The target was a bacterial DUF5615 domain-containing protein, and the binder was a 66-residue minibinder built around two helices.

Target sequence: MTERYLANENFPGEMVRQLRNQGNDVLYAAESLVGSSDQAILDTALSQDRVVLTFDRDFGELVFRHRTPPASGIVLFRPGALSPNALLSFLQDFFASNPTVRNFFTVASPGQFRQVSLSDRRDAPL

Starting binder sequence: SFSEEEQRFIINFFKKLKEAKKNAKTEETRRRVDEVWDKQLDLLVNGGITEAEMRELERMLREAAQ

Predicted starting complex, target first:
């Protein structure tokens, strides 16, 4: 089964194209949400039931600042200093491993990723 | 899940990281602050942050911001 993504503005367009070719529904911020704040990206992802794909560390803070899940999932990629070809390979390897990212905050580095469930965080007060 | 005390530390420490990065005088200092930021993220996705880890994060930020 395919997934619904929101790829943030600096996410590589070639990877968006490949994800779309694989049948995923990808909203690409560089195409339609140019200049949107990080919070606006999260609001859009939540309203459209999308997993956010990003390189921006600020999304980590936004996840923990909210009492409820701020999106249907968030993947923060930390590639380090990689050439463009190595960056694309890193992303391809991540998606090829077919990880469950829905309902998780995922931090992905070359060769590994770690996750925390968004539902195990403090939910909204009763 | 994180306790109320743990969550309060996490949110406050992100604020400290943002301020340290904003106030950084050199690119080297900004990179060192980013390393502390990444360390906090690693601890959080491991599912816990102990008092010892909180103290270590604060030590790392003090050294990074020198």
């Amino acid at each position: 089964m395919t997934e619904r993504y929101l790829a943030n503005e600096n996410f590589p367009g070639e990877m968006v194209r490949q994800l779309r070719n694989q049948g995923n529904d990808v909203l690409y911020a560089a195409e339609s949400l140019v200049g949107s704040s990080d919070q606006a990206i999260l609001d859009t992802a939540l309203s459209q039931d999308r997993v956010v794909l990003t390189f921006d560390r600020d999304f980590g803070e936004l996840v923990f600042r909210h009492r409820t899940p701020p999106a249907s999932g968030i993947v923060l990629f930390r590639p380090g200093a990689l050439s463009p070809n190595a960056l694309l390979s890193f992303l391809q390897d991540f998606f090829a491993s077919n990880p469950t990212v829905r309902n998780f905050f995922t931090v992905a580095s070359p060769g590994q990723f770690r996750q925390v469930s968004l539902s195990d965080r403090r939910d909204a007060p009763l | 899940s994180f306790s109320e005390e743990e969550q309060r530390f996490i949110i406050n420490f992100f604020k400290k990281l943002k301020e340290a990065k904003k106030n950084a005088k050199t690119e080297e200092t900004r990179r060192r602050v980013d390393e502390v930021w990444d360390k906090q993220l690693d601890l959080l996705v491991n599912g816990g942050i102990t008092e010892a880890e909180m103290r270590e994060l604060e030590r790392m930020l003090r050294e990074a911001a020198q």

The site on the target combined a helix, presenting Arg57, Asp58, Gly60, Glu61, Phe64 and Arg65, with neighbouring strands carrying Leu76, Phe105, Val107 and Arg114 to Val116. Loops supplied Arg78 and the tail from Arg121 to Leu126. It was an arginine-rich surface with a hydrophobic patch. The starting binder laid its first helix against the target's helix, while its second offered aspartates to Arg57 and Arg78 and aliphatic side chains to the patch.

All structures and binding outcomes here were computed, not measured. Each mutant was made from, and compared with, the best design up to that point, which I call the template.

The first substitution was L41I, and in a word, the prediction was better. The binder's Leu41, in the second helix, had rested on the target's Gly60 and Phe105, whereas isoleucine lay against Val107 and Arg114. Isoleucine is just as hydrophobic but branches nearer the backbone, a shape that presumably suited the strand surface. This mutant became the template.

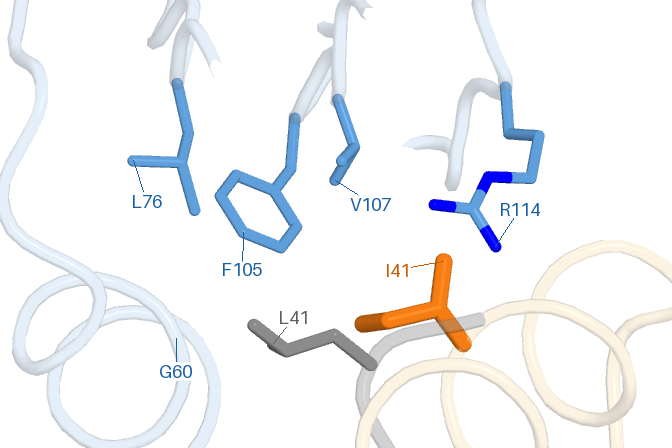
L41I near the target's Gly60, Phe105, Val107 and Arg114, with the old side chain gray, the new one orange and target residues blue. Here and below, any dashes link polar atoms that lie close in one sampled model; only those that persist from model to model count as bonds in the text.

Under W37Q, predicted binding improved. The binder's Trp37 had leaned on the target's Arg57, Leu76 and Arg78. Glutamine kept the Arg57 contact and hydrogen-bonded to both its backbone and Asp58. The binder's Lys21 also traded an unfavourable approach to Arg57 for a salt bridge with Asp58. A slim amide seemed to fit this polar spot better than a bulky indole, and it was carried forward.

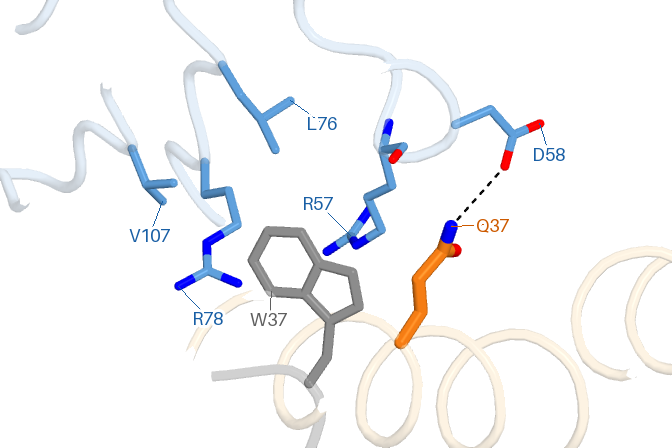
W37Q with the target's Arg57, Asp58, Leu76 and Arg78.

With L44W in place, the modelled binder roughly matched the template. Its Leu44, late in the second helix, had touched only the target's Phe64, and tryptophan added Gly60, Val63 and Phe105. However, the binder's Ile41 lost contact with Arg57, so the large ring may have redistributed the packing more than it improved it. Leucine stayed.

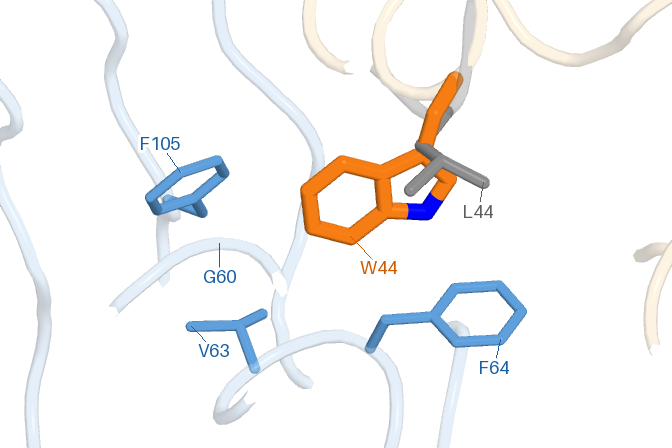
L44W with the target's Gly60, Val63, Phe64 and Phe105.

Following F2M+L44F, predicted affinity was essentially maintained. Near the binder's N terminus, methionine only grazed the target's Phe64, on which Phe2 had rested. Phenylalanine at 44 met Phe64 just as leucine had, and the binder's Ile10 joined it there. That ring thus stayed covered, and neither substitution was adopted.

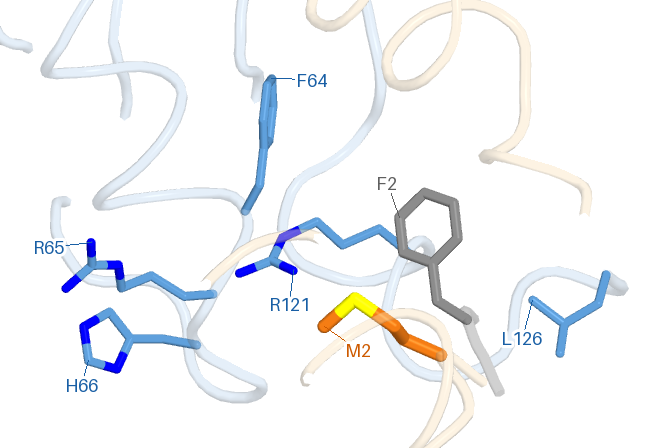
F2M with the target's Phe64, Arg65 and Arg121.

The model suggested that K18H severely hindered recognition. Lys18, on the binder's first helix, had formed a salt bridge with the target's Glu61. Histidine, shorter and mostly uncharged, offered a hydrogen bond instead and lay against Glu61 and Arg65, and the binder shifted. Losing the ion pair probably contributed.

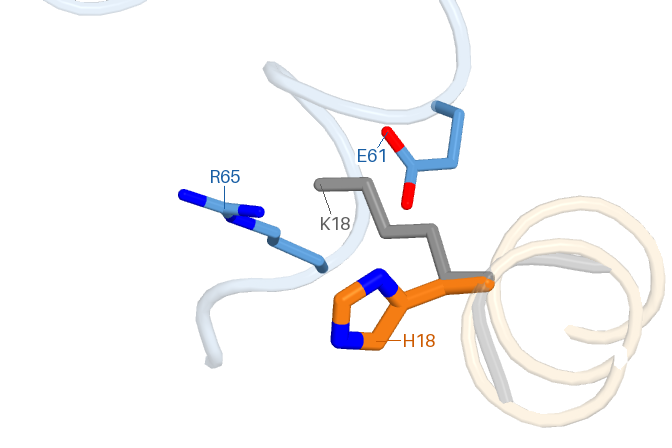
K18H with the target's Glu61 and Arg65, the old binder overlaid on the new pose.

When K18R+D38E was introduced, the predicted complex was much weaker, although both charges were conserved. The binder's Arg18 still paired with the target's Glu61 but sat close to the positive Arg65. In the second helix, Glu38 kept the salt bridges to the target's Arg57 and Arg78, yet lost the packing and main-chain hydrogen bond that Asp38 had made with Arg78. The binder's Ile41 also left Phe105. Geometry seemed to matter as well as charge, though I could not assign the loss to either substitution.

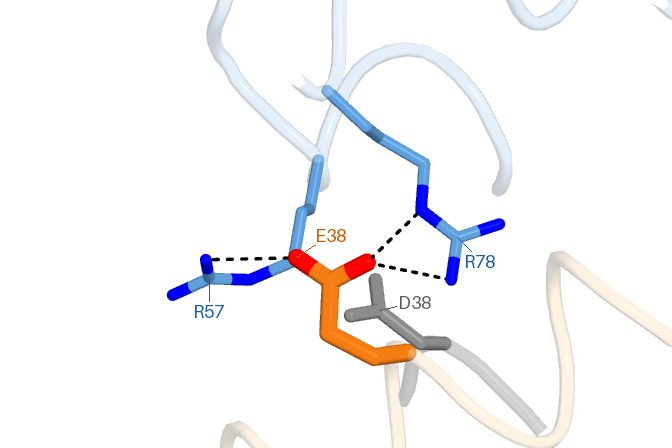
D38E with the target's Arg57 and Arg78.

If I had to sum up the prediction for S1N+I41D, it was far worse. The binder could no longer be placed on the target with any confidence. Its Ser1 had made no consistent contact, while Ile41 had been sitting against the target's Arg57 and Phe105. Putting a carboxylate into that partly hydrophobic seat was the likelier cause, although it was not tested alone.

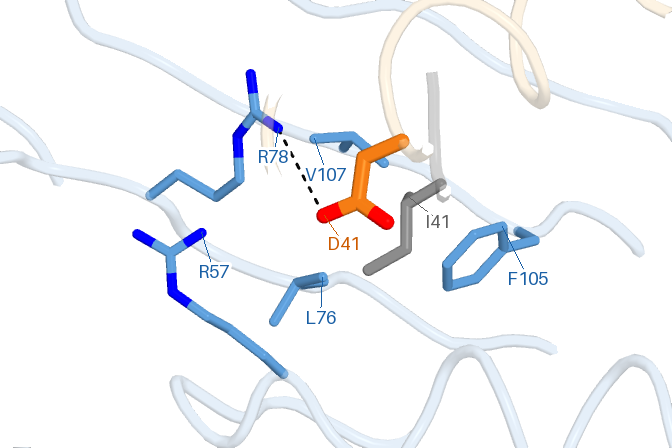
I41D with the target's Arg57, Leu76, Phe105 and Val107.

Under L44F alone, predicted binding was largely unaffected. Phenylalanine again took over leucine's contact with the target's Phe64, with the same small adjustments of the binder's first helix as when it accompanied F2M. An aromatic partner for Phe64 apparently offered nothing beyond an aliphatic one, so the template stood.

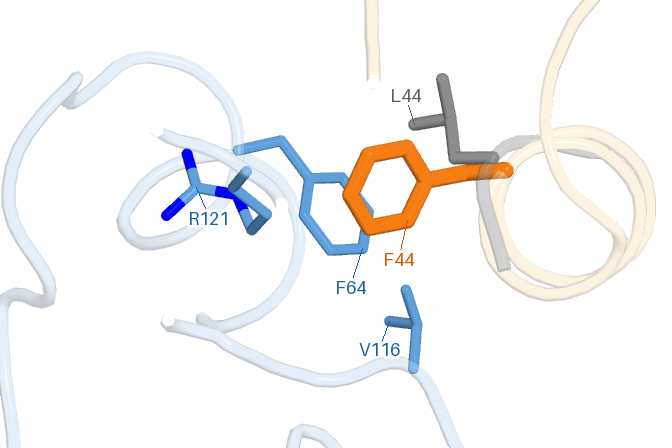
L44F with the target's Phe64, Val116 and Arg121.

With E4G in place, the binder was predicted to perform about as well as the template. Position 4, at the start of its first helix, had no lasting contact with the target as either residue. Glycine can destabilise a helix, but no cost was evident this close to the end. Glutamate was retained.

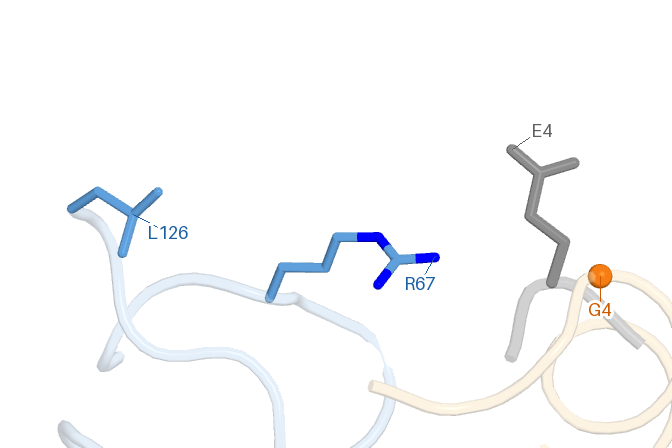
E4G with the target's Arg67 and Leu126.

After D42N, computed affinity fell sharply. Asp42, in the binder's second helix, had formed a salt bridge with the target's Arg78, whereas asparagine merely brushed Val107 and Arg114. The main-chain hydrogen bond from the binder's Asp38 to Arg78 disappeared too, and new packing by Ile41 and Val45 did not compensate. Since the two side chains are nearly the same size, this pointed strongly to the negative charge.

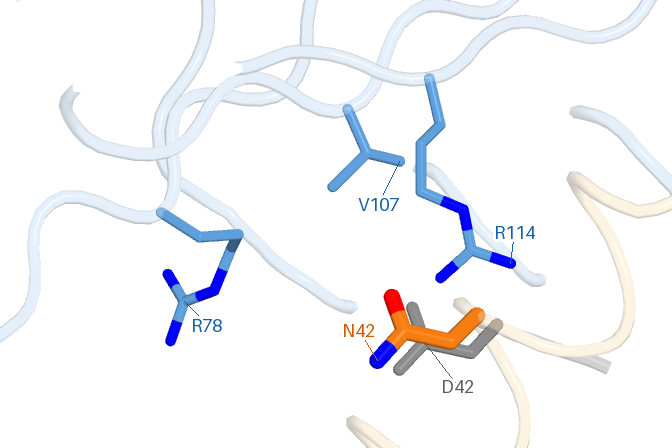
D42N with the target's Arg78, Val107 and Arg114.

The model suggested that Q7D made little difference to recognition. The binder's Gln7, in the first helix, had by then only a glancing contact with the target's Arg67, and aspartate made no stable contact. An extra acid with no arginine to pair with apparently brought nothing, and it was not kept.

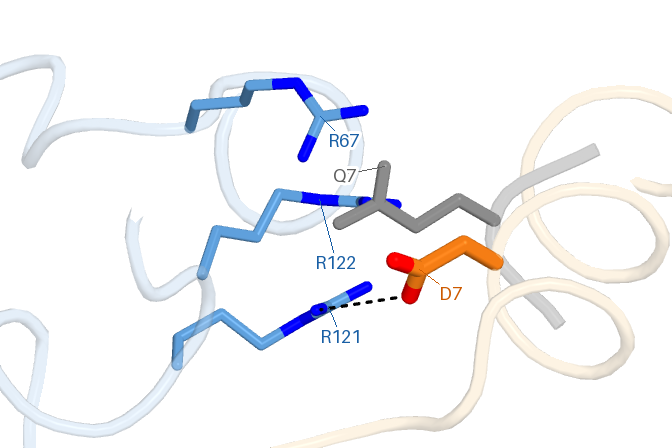
Q7D with the target's Arg67, Arg121 and Arg122.

When K21Q+D38Y was introduced, the modelled complex was weaker. Glutamine at binder position 21 gave up the salt bridge to the target's Asp58, although the binder's Lys18 picked that acid up. Tyr38 still lay against the target's Arg57 and Arg78 but could form neither salt bridge, and the main-chain hydrogen bond was gone. The lost ion pairs were a plausible explanation, with the share of each substitution unresolved.

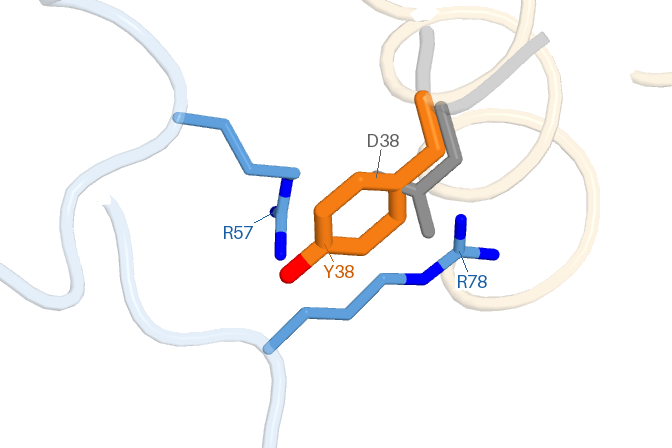
D38Y with the target's Arg57 and Arg78.

Summed up in a word, the prediction for I11L+N46D was better. The binder's position 11, in the first helix, moved from the target's Arg65 to Leu126, a natural hydrophobic partner, as the pose shifted. At the end of the second helix, Asn46 had hardly reached the target's Arg114, while aspartate formed a salt bridge with it. Either could have helped, and both entered the template.

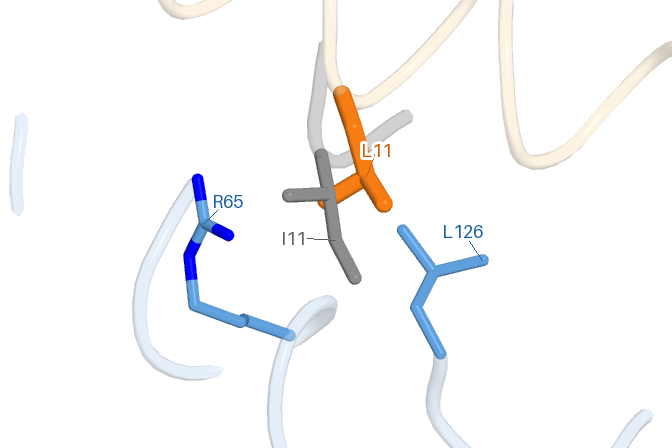
I11L with the target's Arg65 and Leu126.

Under F2K+F14R, predicted binding hardly changed. Lysine gave up the contact between the binder's Phe2 and the target's Asp123. In the first helix, Phe14 had rested on the target's Glu61, whereas arginine lay against the similarly charged Arg65. New hydrogen bonds from the binder's Gln7 to the Phe64 backbone and from Gln37 to Glu61 may have offset these drawbacks. Both phenylalanines stayed.

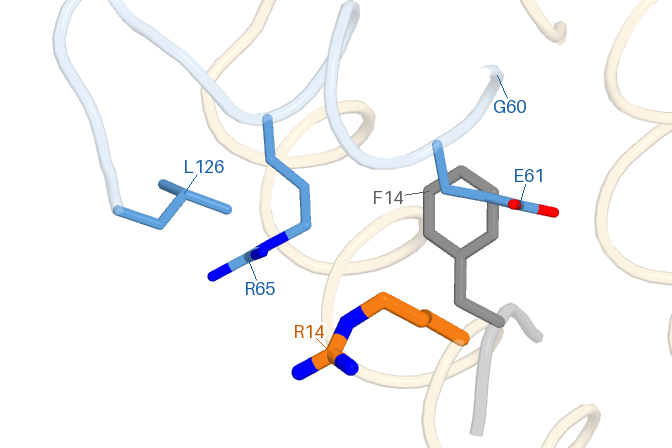
F14R with the target's Gly60, Glu61 and Arg65.

With Q7K+G47Q in place, the binder was predicted to outbind the template. Its Gln7 had been making no regular contact, but lysine formed a salt bridge with the target's Asp123 and lay along Pro125. In the loop after the binder's second helix, Gly47 had only skimmed the target's Arg122. Glutamine packed against Val116, Arg121 and Arg122 and made main-chain hydrogen bonds with Arg122. Gripping the target's tail from two positions probably explained the gain, and the pair was carried forward together.

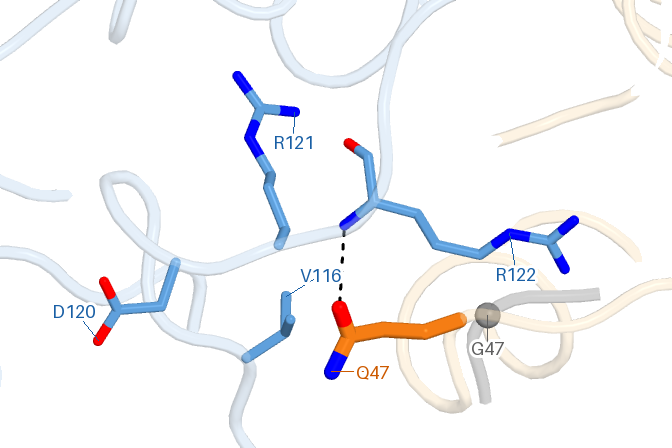
G47Q with the target's Val116, Arg121 and Arg122.

Following L44W+G48S, predicted affinity stayed about level. The binder's Trp44 again spread beyond the target's Phe64, reaching Gly60, Val63, Phe105 and Val116, and again Ile41 lost a contact, this time with Phe105. Serine in the binder's loop made no steady contact where Gly48 had grazed Arg122. The extra bulk still seemed to be a trade, and the template was unchanged.

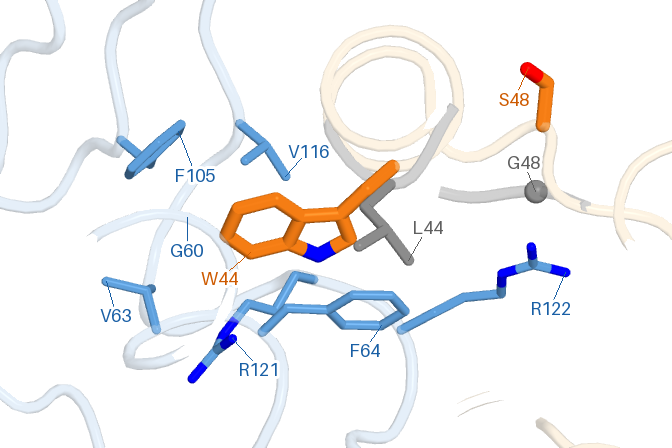
L44W+G48S with the target's Val63, Phe64, Phe105, Val116 and Arg122.

The model suggested that E4P had no real effect on recognition. Like glutamate and glycine before it, proline at binder position 4 did not engage the target. Proline is often tolerated in the first turn of a helix, which may be why it cost nothing. It was not adopted.

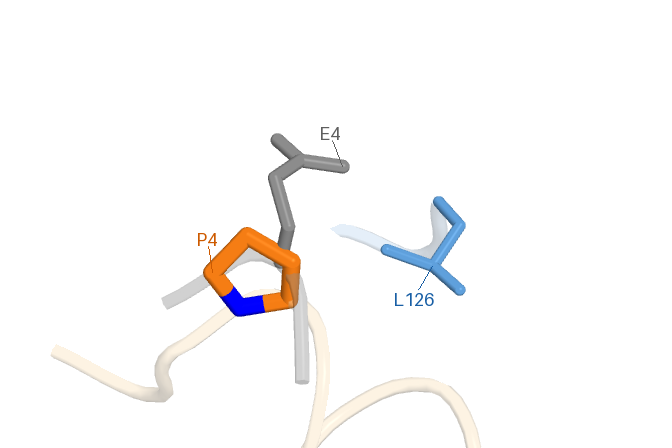
E4P with the target's Leu126.

When T29I+L44W was introduced, the predicted complex was weaker. Binder position 29, in the second helix, was out of contact as either residue. Trp44 made its familiar contacts around the target's Phe64 and added a hydrogen bond to Asp123, while the binder's Lys7 slipped off Pro125. Since tryptophan had twice been tolerated, the contacts did not clearly account for the loss.

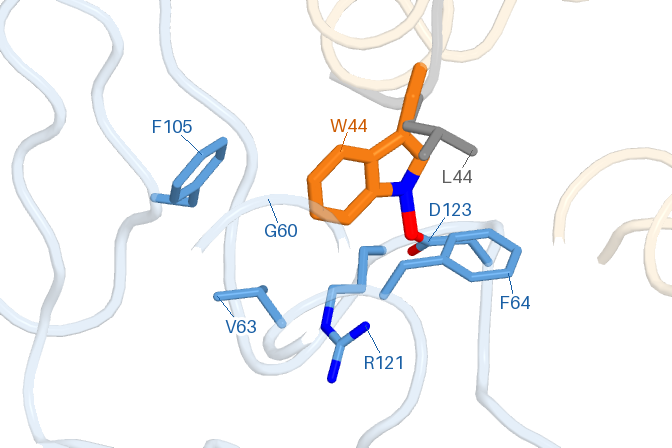
L44W with the target's Gly60, Val63, Phe64, Phe105 and Asp123.

For L11V+D42K, my summary of the prediction would be far worse. The binder's Leu11 had nestled against the target's Arg65, Pro125 and Leu126, and Asp42 had bridged Arg78 and Arg114. The mutant adopted a different pose in which neither new residue held a contact. A lysine between two arginines should be repelled, consistent with the damage from D42N, though the shorter valine may also have contributed.

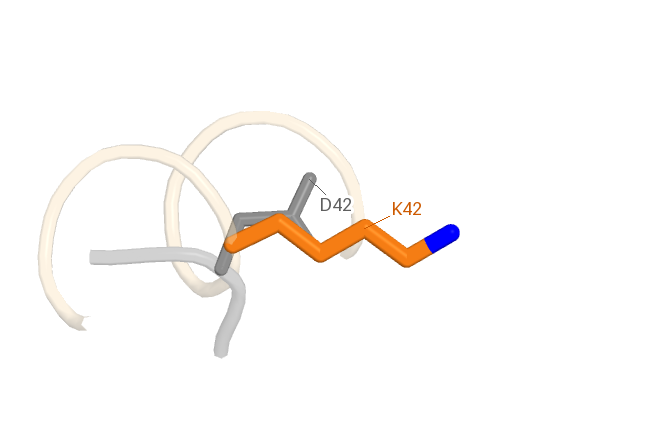
D42K, with the old binder overlaid on the new pose and no target residue near enough to draw.

The best design overall was therefore the template carrying Q7K+I11L+W37Q+L41I+N46D+G47Q. It was predicted to bind far better than the starting binder, with a confidently modelled interface.

Final binder sequence: SFSEEEKRFILNFFKKLKEAKKNAKTEETRRRVDEVQDKQIDLLVDQGITEAEMRELERMLREAAQ

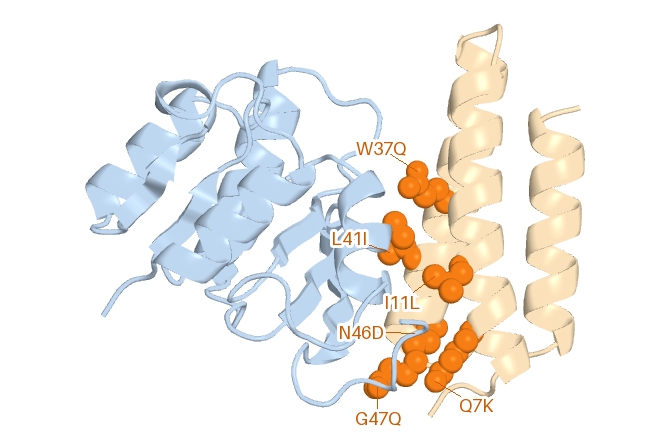
The final complex, with the target pale blue, the binder pale orange and the side chains that differ from the start as orange spheres.

For this target, the predictions favoured an acidic second helix facing the arginines. The binder's Asp34 paired with the target's Arg57, Asp38 with Arg57 and Arg78, Asp42 with Arg78 and Arg114, and Asp46 with Arg114. The evidence was cleanest for a negative charge at 42, and both mutants that replaced Asp38 also fared worse. Among these acids, the preferred binder residues were glutamine at 37, hydrogen-bonding to the target's Arg57 and Asp58, and isoleucine at 41, which with Leu44 and Val45 covered the patch around the target's Phe64 and Phe105.

On the first helix, the models favoured the binder's Lys21 opposite the target's Asp58, and lysine over histidine at 18, although Lys18 was not among the final model's contacts. The target's tail was best held by the binder's Lys7 at Asp123, Leu11 at Pro125 and Leu126, and Gln47 at Arg122, each of which arrived as half of a pair.

The predictions argued against neutralising or reversing the charge at binder position 42, putting a charge at 41, or assuming that charge-conserving swaps at 18 and 38 were safe. Aromatic residues at 44 brought no predicted gain, even when they touched more of the target, and position 4 was indifferent to the substitutions tried.